Designing a minibinder against an RNA 2',3'-cyclic phosphodiesterase

The target is an RNA 2',3'-cyclic phosphodiesterase from Desulfuromonadales. The site is a mostly helical surface that mixes polar, acidic and hydrophobic side chains.

Target sequence: MKTVRAFIAAPLDGPVFEKIVRLQQELSAALPSVRWVRPETMHLTLAFLGDISEESLEKIGGSMLSIGSVFAPVTVDVGGLGAFPSLKRPRVVWLGLQNANTLCDLQMTITDMLRQLQVSWDDKPFKPHLTLGRCRQPVPAIDQRLAPFMERQCGHLRISRLVLYESQLTARGAIHLPRYETPLTGPSGGRH

Starting binder, 63 residues: STAIVYIRADLSNTRRLRRLLALILVILKQRGVADEVIIYIIDIDDGSTERRHTDLKTGEVLD

Structure prediction before any mutation:
């Protein structure tokens, strides 16, 4: 059975994206040992699906339209730096998302859909963030090196669509191919 | 073809309602029994009614 590696995410664009890329460039100069993600691959991951069949990919793509019909675009604030699992043992350097209650509701609705479709996903607790880079080797005192940037705010990120991506590993890193998408066109009653 | 669905829910609890509506639409899409759906939401407290009309094939909100 042929499978594809897939994930559901929101793409980044607009003025906030330019500020995120600029921050990452400054960070890359300060922390050259980190493998910084290429700007064109940055996204807000909502669910990682692993390897799924083409049949499952199609079912998810179709059903995402149902989610898109009930959510208006979602806005979050972008700022604050951290690391997973911790600043003492950094493996992922990330940029935080604030005022994210509606984003968490969206993510929960996505996982309700996946459960209804009987599709497995990586069900770790959702921690809204943007991955900026990955540490392949220890980065001593990363907290001190990040300190000049910790209060940086990048503005508002407007999430106006969801994309189901296929991820392919190449010699130059991962590429993400959009397979299905939905705009967020639900009622905008001013409630968040 | 168009399905018509009536539900009773608290219209003031928009988070819970949105989640319920999403699940109803996913189920109806999965079952493939209609091209469109109209959902009438009848408020559990005062009986006021809201209407959601969705194209199940495209996800388009029709009003």
């Amino acid at each position: 059975m042929k499978t594809v590696r897939a994930f559901i995410a929101a793409p980044l664009d607009g003025p906030v994206f330019e500020k995120i890329v600029r921050l990452q460039q400054e960070l890359s100069a300060a922390l050259p040992s980190v493998r910084w993600v290429r700007p064109e691959t940055m996204h807000l991951t909502l669910a990682f699906l692993g390897d799924i069949s083409e049949e499952s990919l199609e079912k998810i793509g179709g059903s995402m339209l149902s989610i898109g019909s009930v959510f208006a675009p979602v806005t979050v604030d972008v700022g604050g730096l951290g690391a997973f699992p911790s600043l003492k043992r950094p493996r992922v350097v990330w940029l935080g998302l604030q005022n994210a209650n509606t984003l968490c509701d969206l993510q929960m609705t996505i996982t309700d859909m996946l459960r209804q479709l009987q599709v497995s996903w990586d069900d770790k607790p959702f921690k809204p963030h943007l991955t900026l880079g990955r540490c392949r080797q220890p980065v001593p005192a990363i907290d001190q090196r990040l300190a000049p940037f910790m209060e940086r705010q990048c503005g508002h990120l407007r999430i106006s669509r969801l994309v189901l991506y296929e991820s392919q590993l190449t010699a130059r890193g991962a590429i993400h191919l959009p397979r299905y998408e939905t705009p967020l066109t639900g009622p905008s009653g001013g409630r968040h | 073809s168009t399905a018509i669905v009536y539900i009773r829910a608290d219209l003031s609890n928009t988070r819970r309602l949105r989640r319920l509506l999403a699940l109803i639409l996913v189920i109806l899409k999965q079952r493939g029994v209609a091209d469109e759906v109209i959902i009438y939401i009848i408020d559990i407290d005062d009986g006021s009614t809201e209407r959601r009309h969705t194209d199940l094939k495209t996800g388009e909100v029709l009003d």

The binder faces the site mainly through its first helix. Each variant is made from the template, meaning the best design so far. All structures and binding effects here are computed, and none has been tested experimentally.

1. Binder Q30 hydrogen-bonds to target Q116 and rests against L117. What does Q30L do? Predicted binding is reduced. Leucine keeps the L117 contact but cannot form the hydrogen bond, which probably accounts for the loss in this setting.

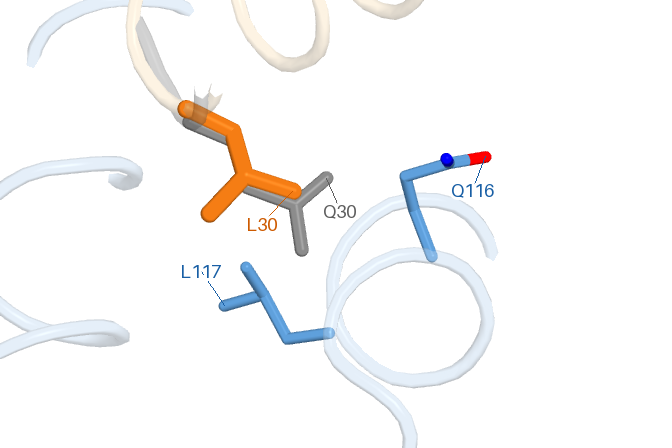
Q30L beside target Q116 and L117, with the old side chain gray, the new one orange and target residues blue. In every panel, a dashed line is a polar contact in that particular model; the text follows the consensus of the predictions, so the two can differ.

2. What follows from R15Y, which replaces a helix arginine salt-bridged to target D105? The modelled interaction gets weaker. Tyrosine touches target D105 and M108, but the salt bridge goes, and binder R18 loses contact with target V70. Either the lost charge or the bulky ring could be responsible.

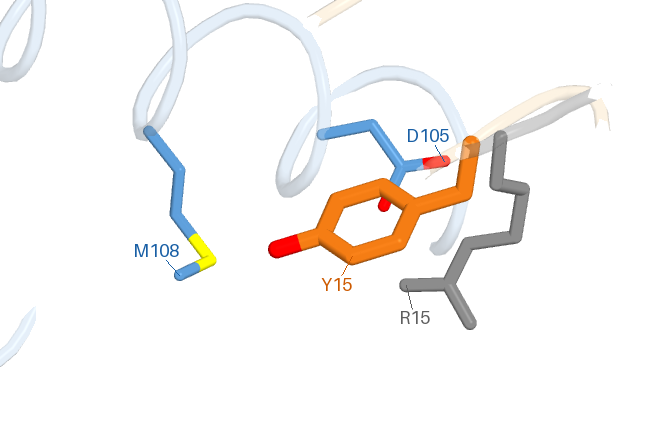
R15Y with target D105 and M108.

3. How does R15K fare opposite the same target D105? Predicted binding is essentially unchanged, and the template keeps R15. Lysine touches D105 without a salt bridge, and binder R18 again loses target V70. Those losses thus seem tolerable, suggesting that tyrosine suffers from its shape or neutrality.

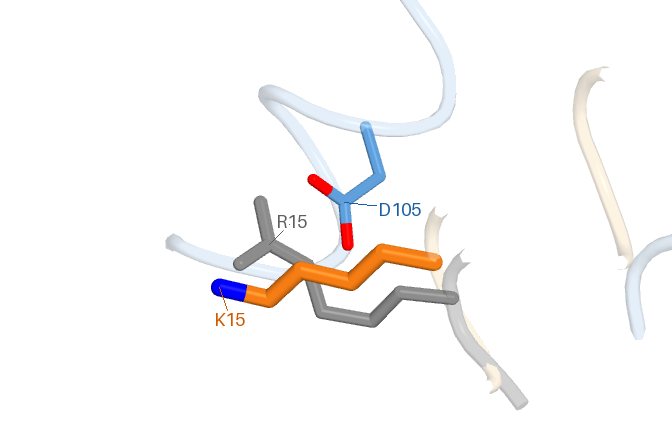
R15K with target D105.

4. Binder I27, further along the helix, lies against target Q116. What is the effect of I27N? The variant scores about the same and is set aside. Asparagine only grazes Q116. Binder L23 trades its packing against Q116 for a backbone hydrogen bond and reaches target D112, while binder Q30 loses its bond to Q116. These shifts may cancel.

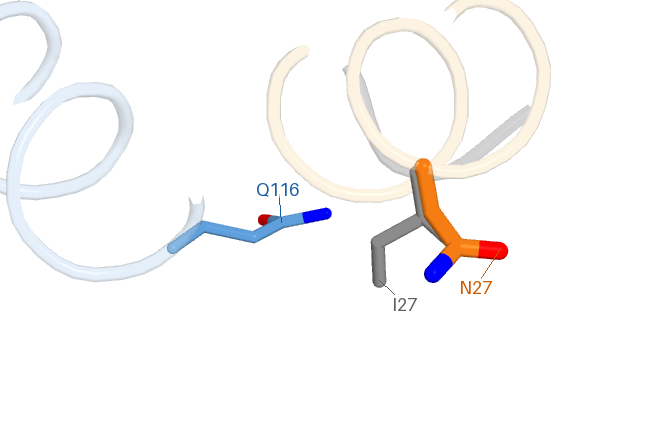
I27N with target Q116.

5. Binder K29 sits on the helix against target G62. What happens with K29Y? This variant is predicted to bind more tightly and becomes the template. Tyrosine covers both G62 and S63 of the target. Glycine has no side chain, so it likely leaves a flat patch that suits an aromatic ring.

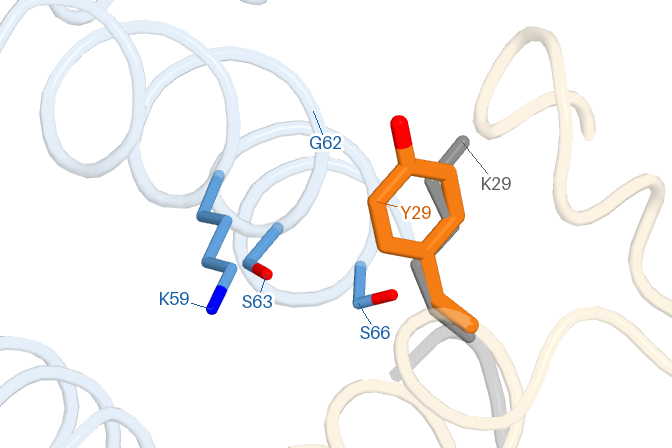
K29Y with target K59, G62, S63 and S66.

6. Binder L23 contacts target Q116 from the helix, while T58, in a binder loop, skims target L65. What do L23Y and T58L do together? Predicted binding is sharply reduced. The binder cannot be placed reliably, so contacts offer no explanation, and neither change can be singled out.

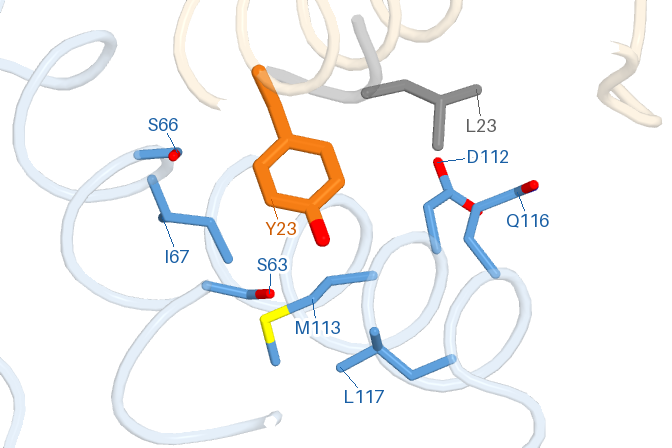
L23Y with target residues including D112, M113, Q116 and L117.

7. R52, on the binder's third strand, makes marginal contact with target P187. How does R52P compare? It is predicted to impair binding severely, and no dependable complex emerges. Proline restricts the backbone and lacks the amide hydrogen used in strand pairing, so it may disrupt the binder's fold.

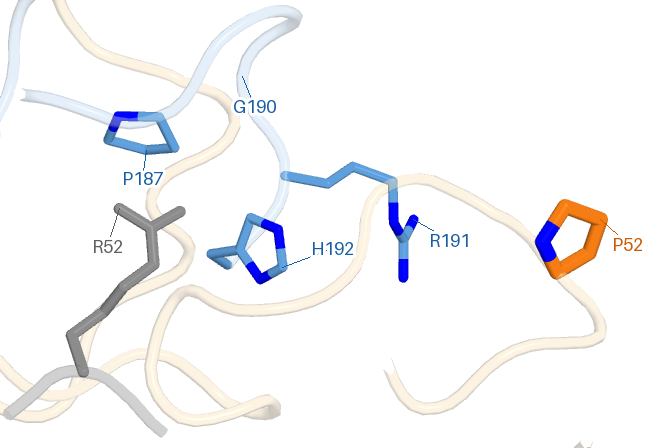
R52P laid onto the template's pose, with target P187, G190, R191 and H192.

8. In the current template, binder I27 meets target Q116, while binder Q30 hydrogen-bonds to target S63 and touches L117. What comes of combining I27T and Q30L? The modelled interaction gets stronger, and both changes are kept. Threonine hydrogen-bonds to Q116 and leucine lies against target K59 and L117, although binder L25 loses a backbone bond to target S66. Threonine may give Q116 the polar partner that leucine cannot be. Since Y29 has also arrived since variant 1, I27T cannot take sole credit.

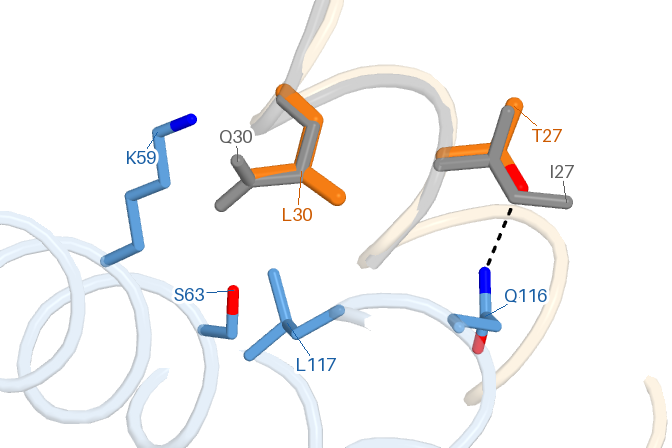
I27T and Q30L with target K59, S63, Q116 and L117.

9. Binder L11 lies in a loop with no steady target contact, and binder L25 leans on target S66 from the helix. What results from L11A with L25I? The pair is far inferior by the score. A11 has no steady contact either, I25 still meets S66, and binder L30 loses target K59. This hardly explains so large a drop. Isoleucine's branching near the backbone, or alanine's small size, might disturb the binder's own packing.

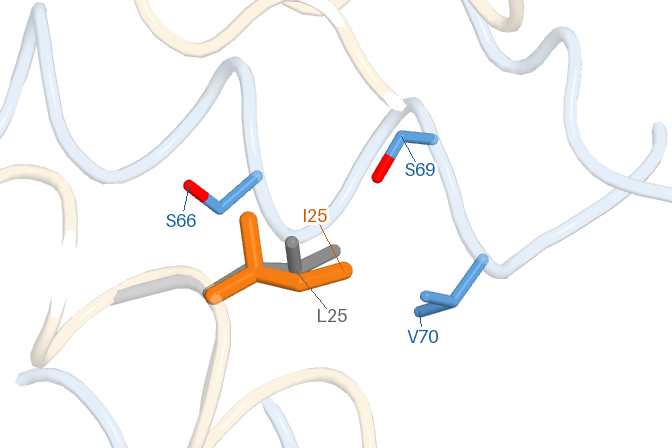
L25I with target S66, S69 and V70.

10. What if L25T replaces the same leucine at target S66, while G59E replaces a binder loop glycine that brushes target L65, S69 and T185? The modelled interaction gets much weaker, leaving the binder's placement uncertain. Threonine may support the helix poorly, or the loop may need glycine's flexibility.

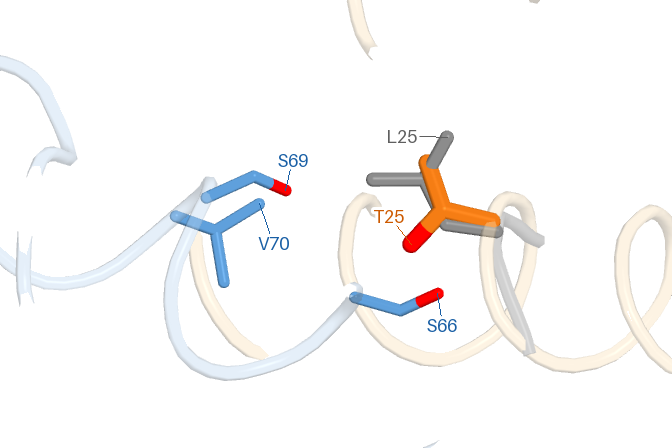
L25T with target S66, S69 and V70.

11. How does L25F, again opposite target S66, fare alongside D43P, at a position in the binder's second strand with no regular target contact? The variant is predicted to bind far more weakly and yields no trustworthy arrangement. The larger ring could crowd its neighbours, but a strand proline could equally be the cause.

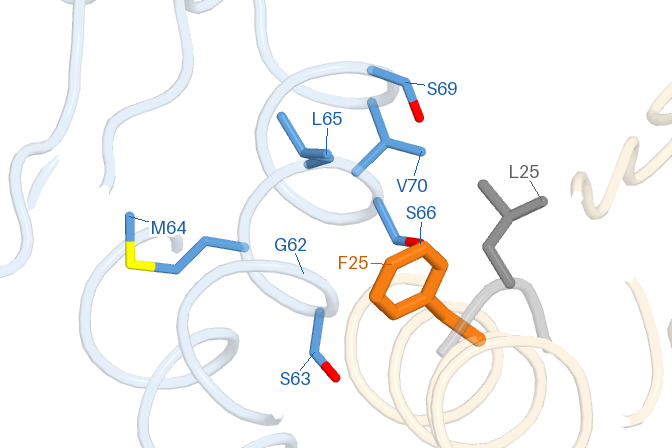
L25F laid onto the template's pose, with target residues including G62, L65, S66 and S69.

12. Binder L23 rests against target Q116. What does L23R do on its own? Predicted binding is improved, giving a new template. The backbone of R23 hydrogen-bonds to Q116 and binder R18 bonds to the backbone of target V70, while binder V26 loses target M113. A flexible, polar side chain may suit this spot. The backbone bond to Q116 is unlikely to be the whole reason, since variant 4 gains one without benefit.

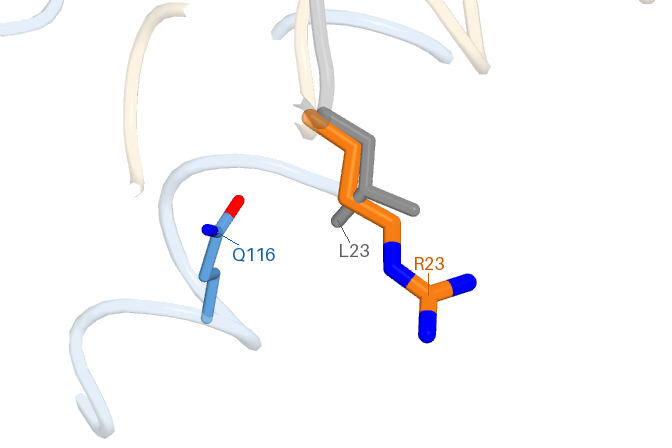
L23R with target Q116.

13. Binder V26 touches target S63 and Q116 from the helix, whereas binder L11 has no consistent target partner. What is the effect of L11R with V26I? Together they are predicted to improve binding, and both enter the template. Isoleucine keeps valine's contacts and regains target M113, while R11 makes no lasting contact. The extra carbon plausibly fills space beside the methionine, though neither change is tested alone.

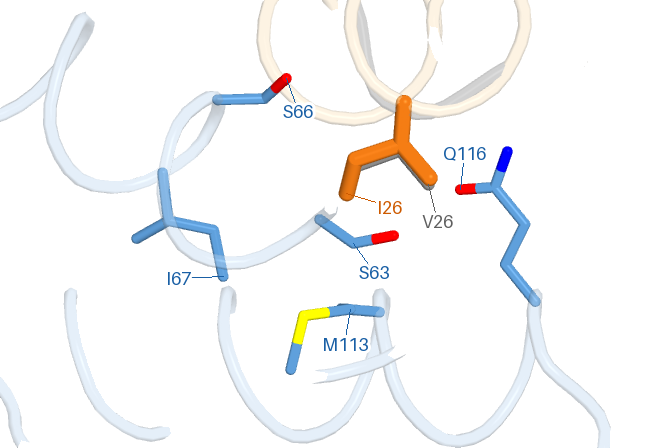
V26I with target S63, S66, I67, M113 and Q116.

14. T49, on the binder's third strand, has no stable contact with the target. What does T49I do? Predicted binding stays about level, and T49 remains. Isoleucine finds no target partner either, probably because the position lies outside the interface.

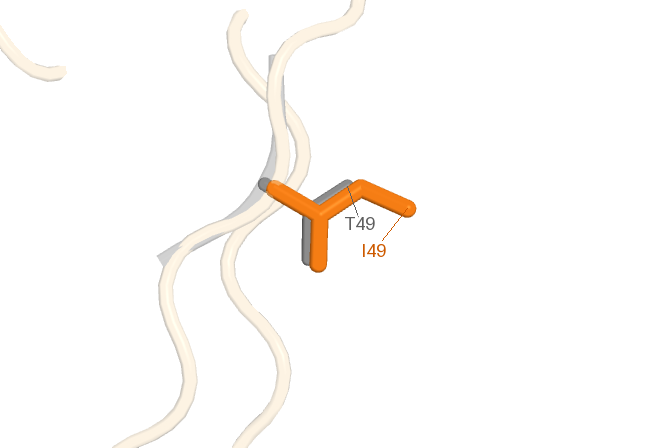
T49I, with no target residue close enough to draw.

15. Binder R15 forms a salt bridge with target D105, and binder R52 now lies against target P187. What happens with R15A and R52L? The modelled interaction is about as strong as before, and neither is adopted. Both replacements touch the same partners, without the salt bridge. Binder L21 gains contact with target V70, and binder T54 and the G59 backbone engage target S69. These additions may compensate, or the bridge may contribute little.

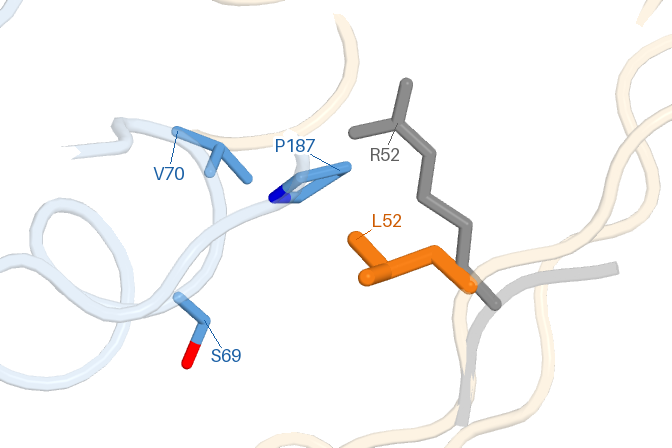
R52L with target S69, V70 and P187.

16. T54, on the binder's third strand, only just reaches target S69. How does T54H compare? Predicted binding is effectively unchanged, so the template stands. Histidine both presses against S69 and hydrogen-bonds to it, but that bond may merely replace one to water.

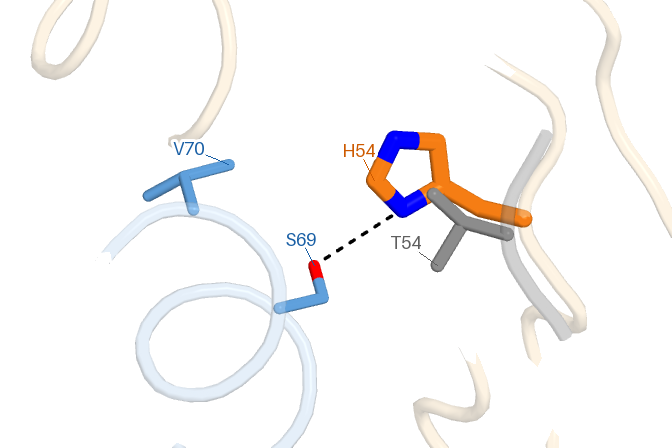
T54H with target S69 and V70.

The best design is variant 13, carrying L11R, L23R, V26I, I27T, K29Y and Q30L. It is far superior to the start by the score, and its interface is modelled with confidence.

Final binder: STAIVYIRADRSNTRRLRRLLARILITLYLRGVADEVIIYIIDIDDGSTERRHTDLKTGEVLD

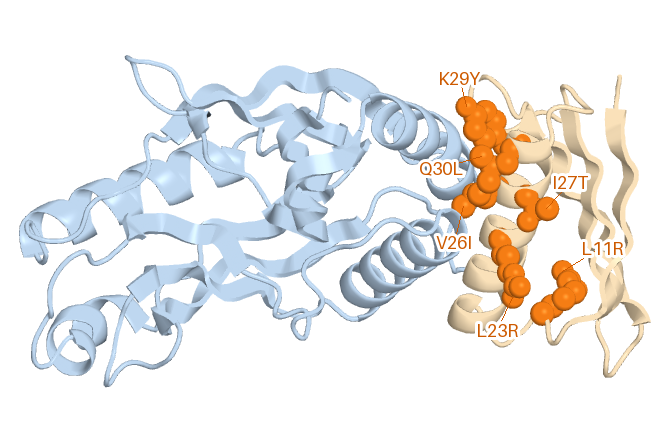
The final complex, with the target pale blue, the binder pale orange and side chains that differ from the start as orange spheres.

Against this target, the predictions favor an interface carried by the binder's first helix. They prefer an aromatic ring at binder position 29 over target G62 and S63, and hydrophobic side chains at 26 and 30 against target M113 and L117. Leucine at 30 is favored only in the company of T27 and Y29. Around target Q116, they favor a small hydrogen-bonding residue at 27 and arginine at 23.

Binder R18 meets target V70 and F71, and binder R19 pairs with target D112, though neither arginine is varied. Position 15 tolerates losing its salt bridge but disfavors tyrosine. Outside the helix, binder R52 and V61 touch target P187 and S69, and extra contact with S69 brings no clear predicted gain. The predictions argue against strand prolines and the L23Y and T58L pair. They also suggest keeping leucine at 25, although every replacement there comes with a second change.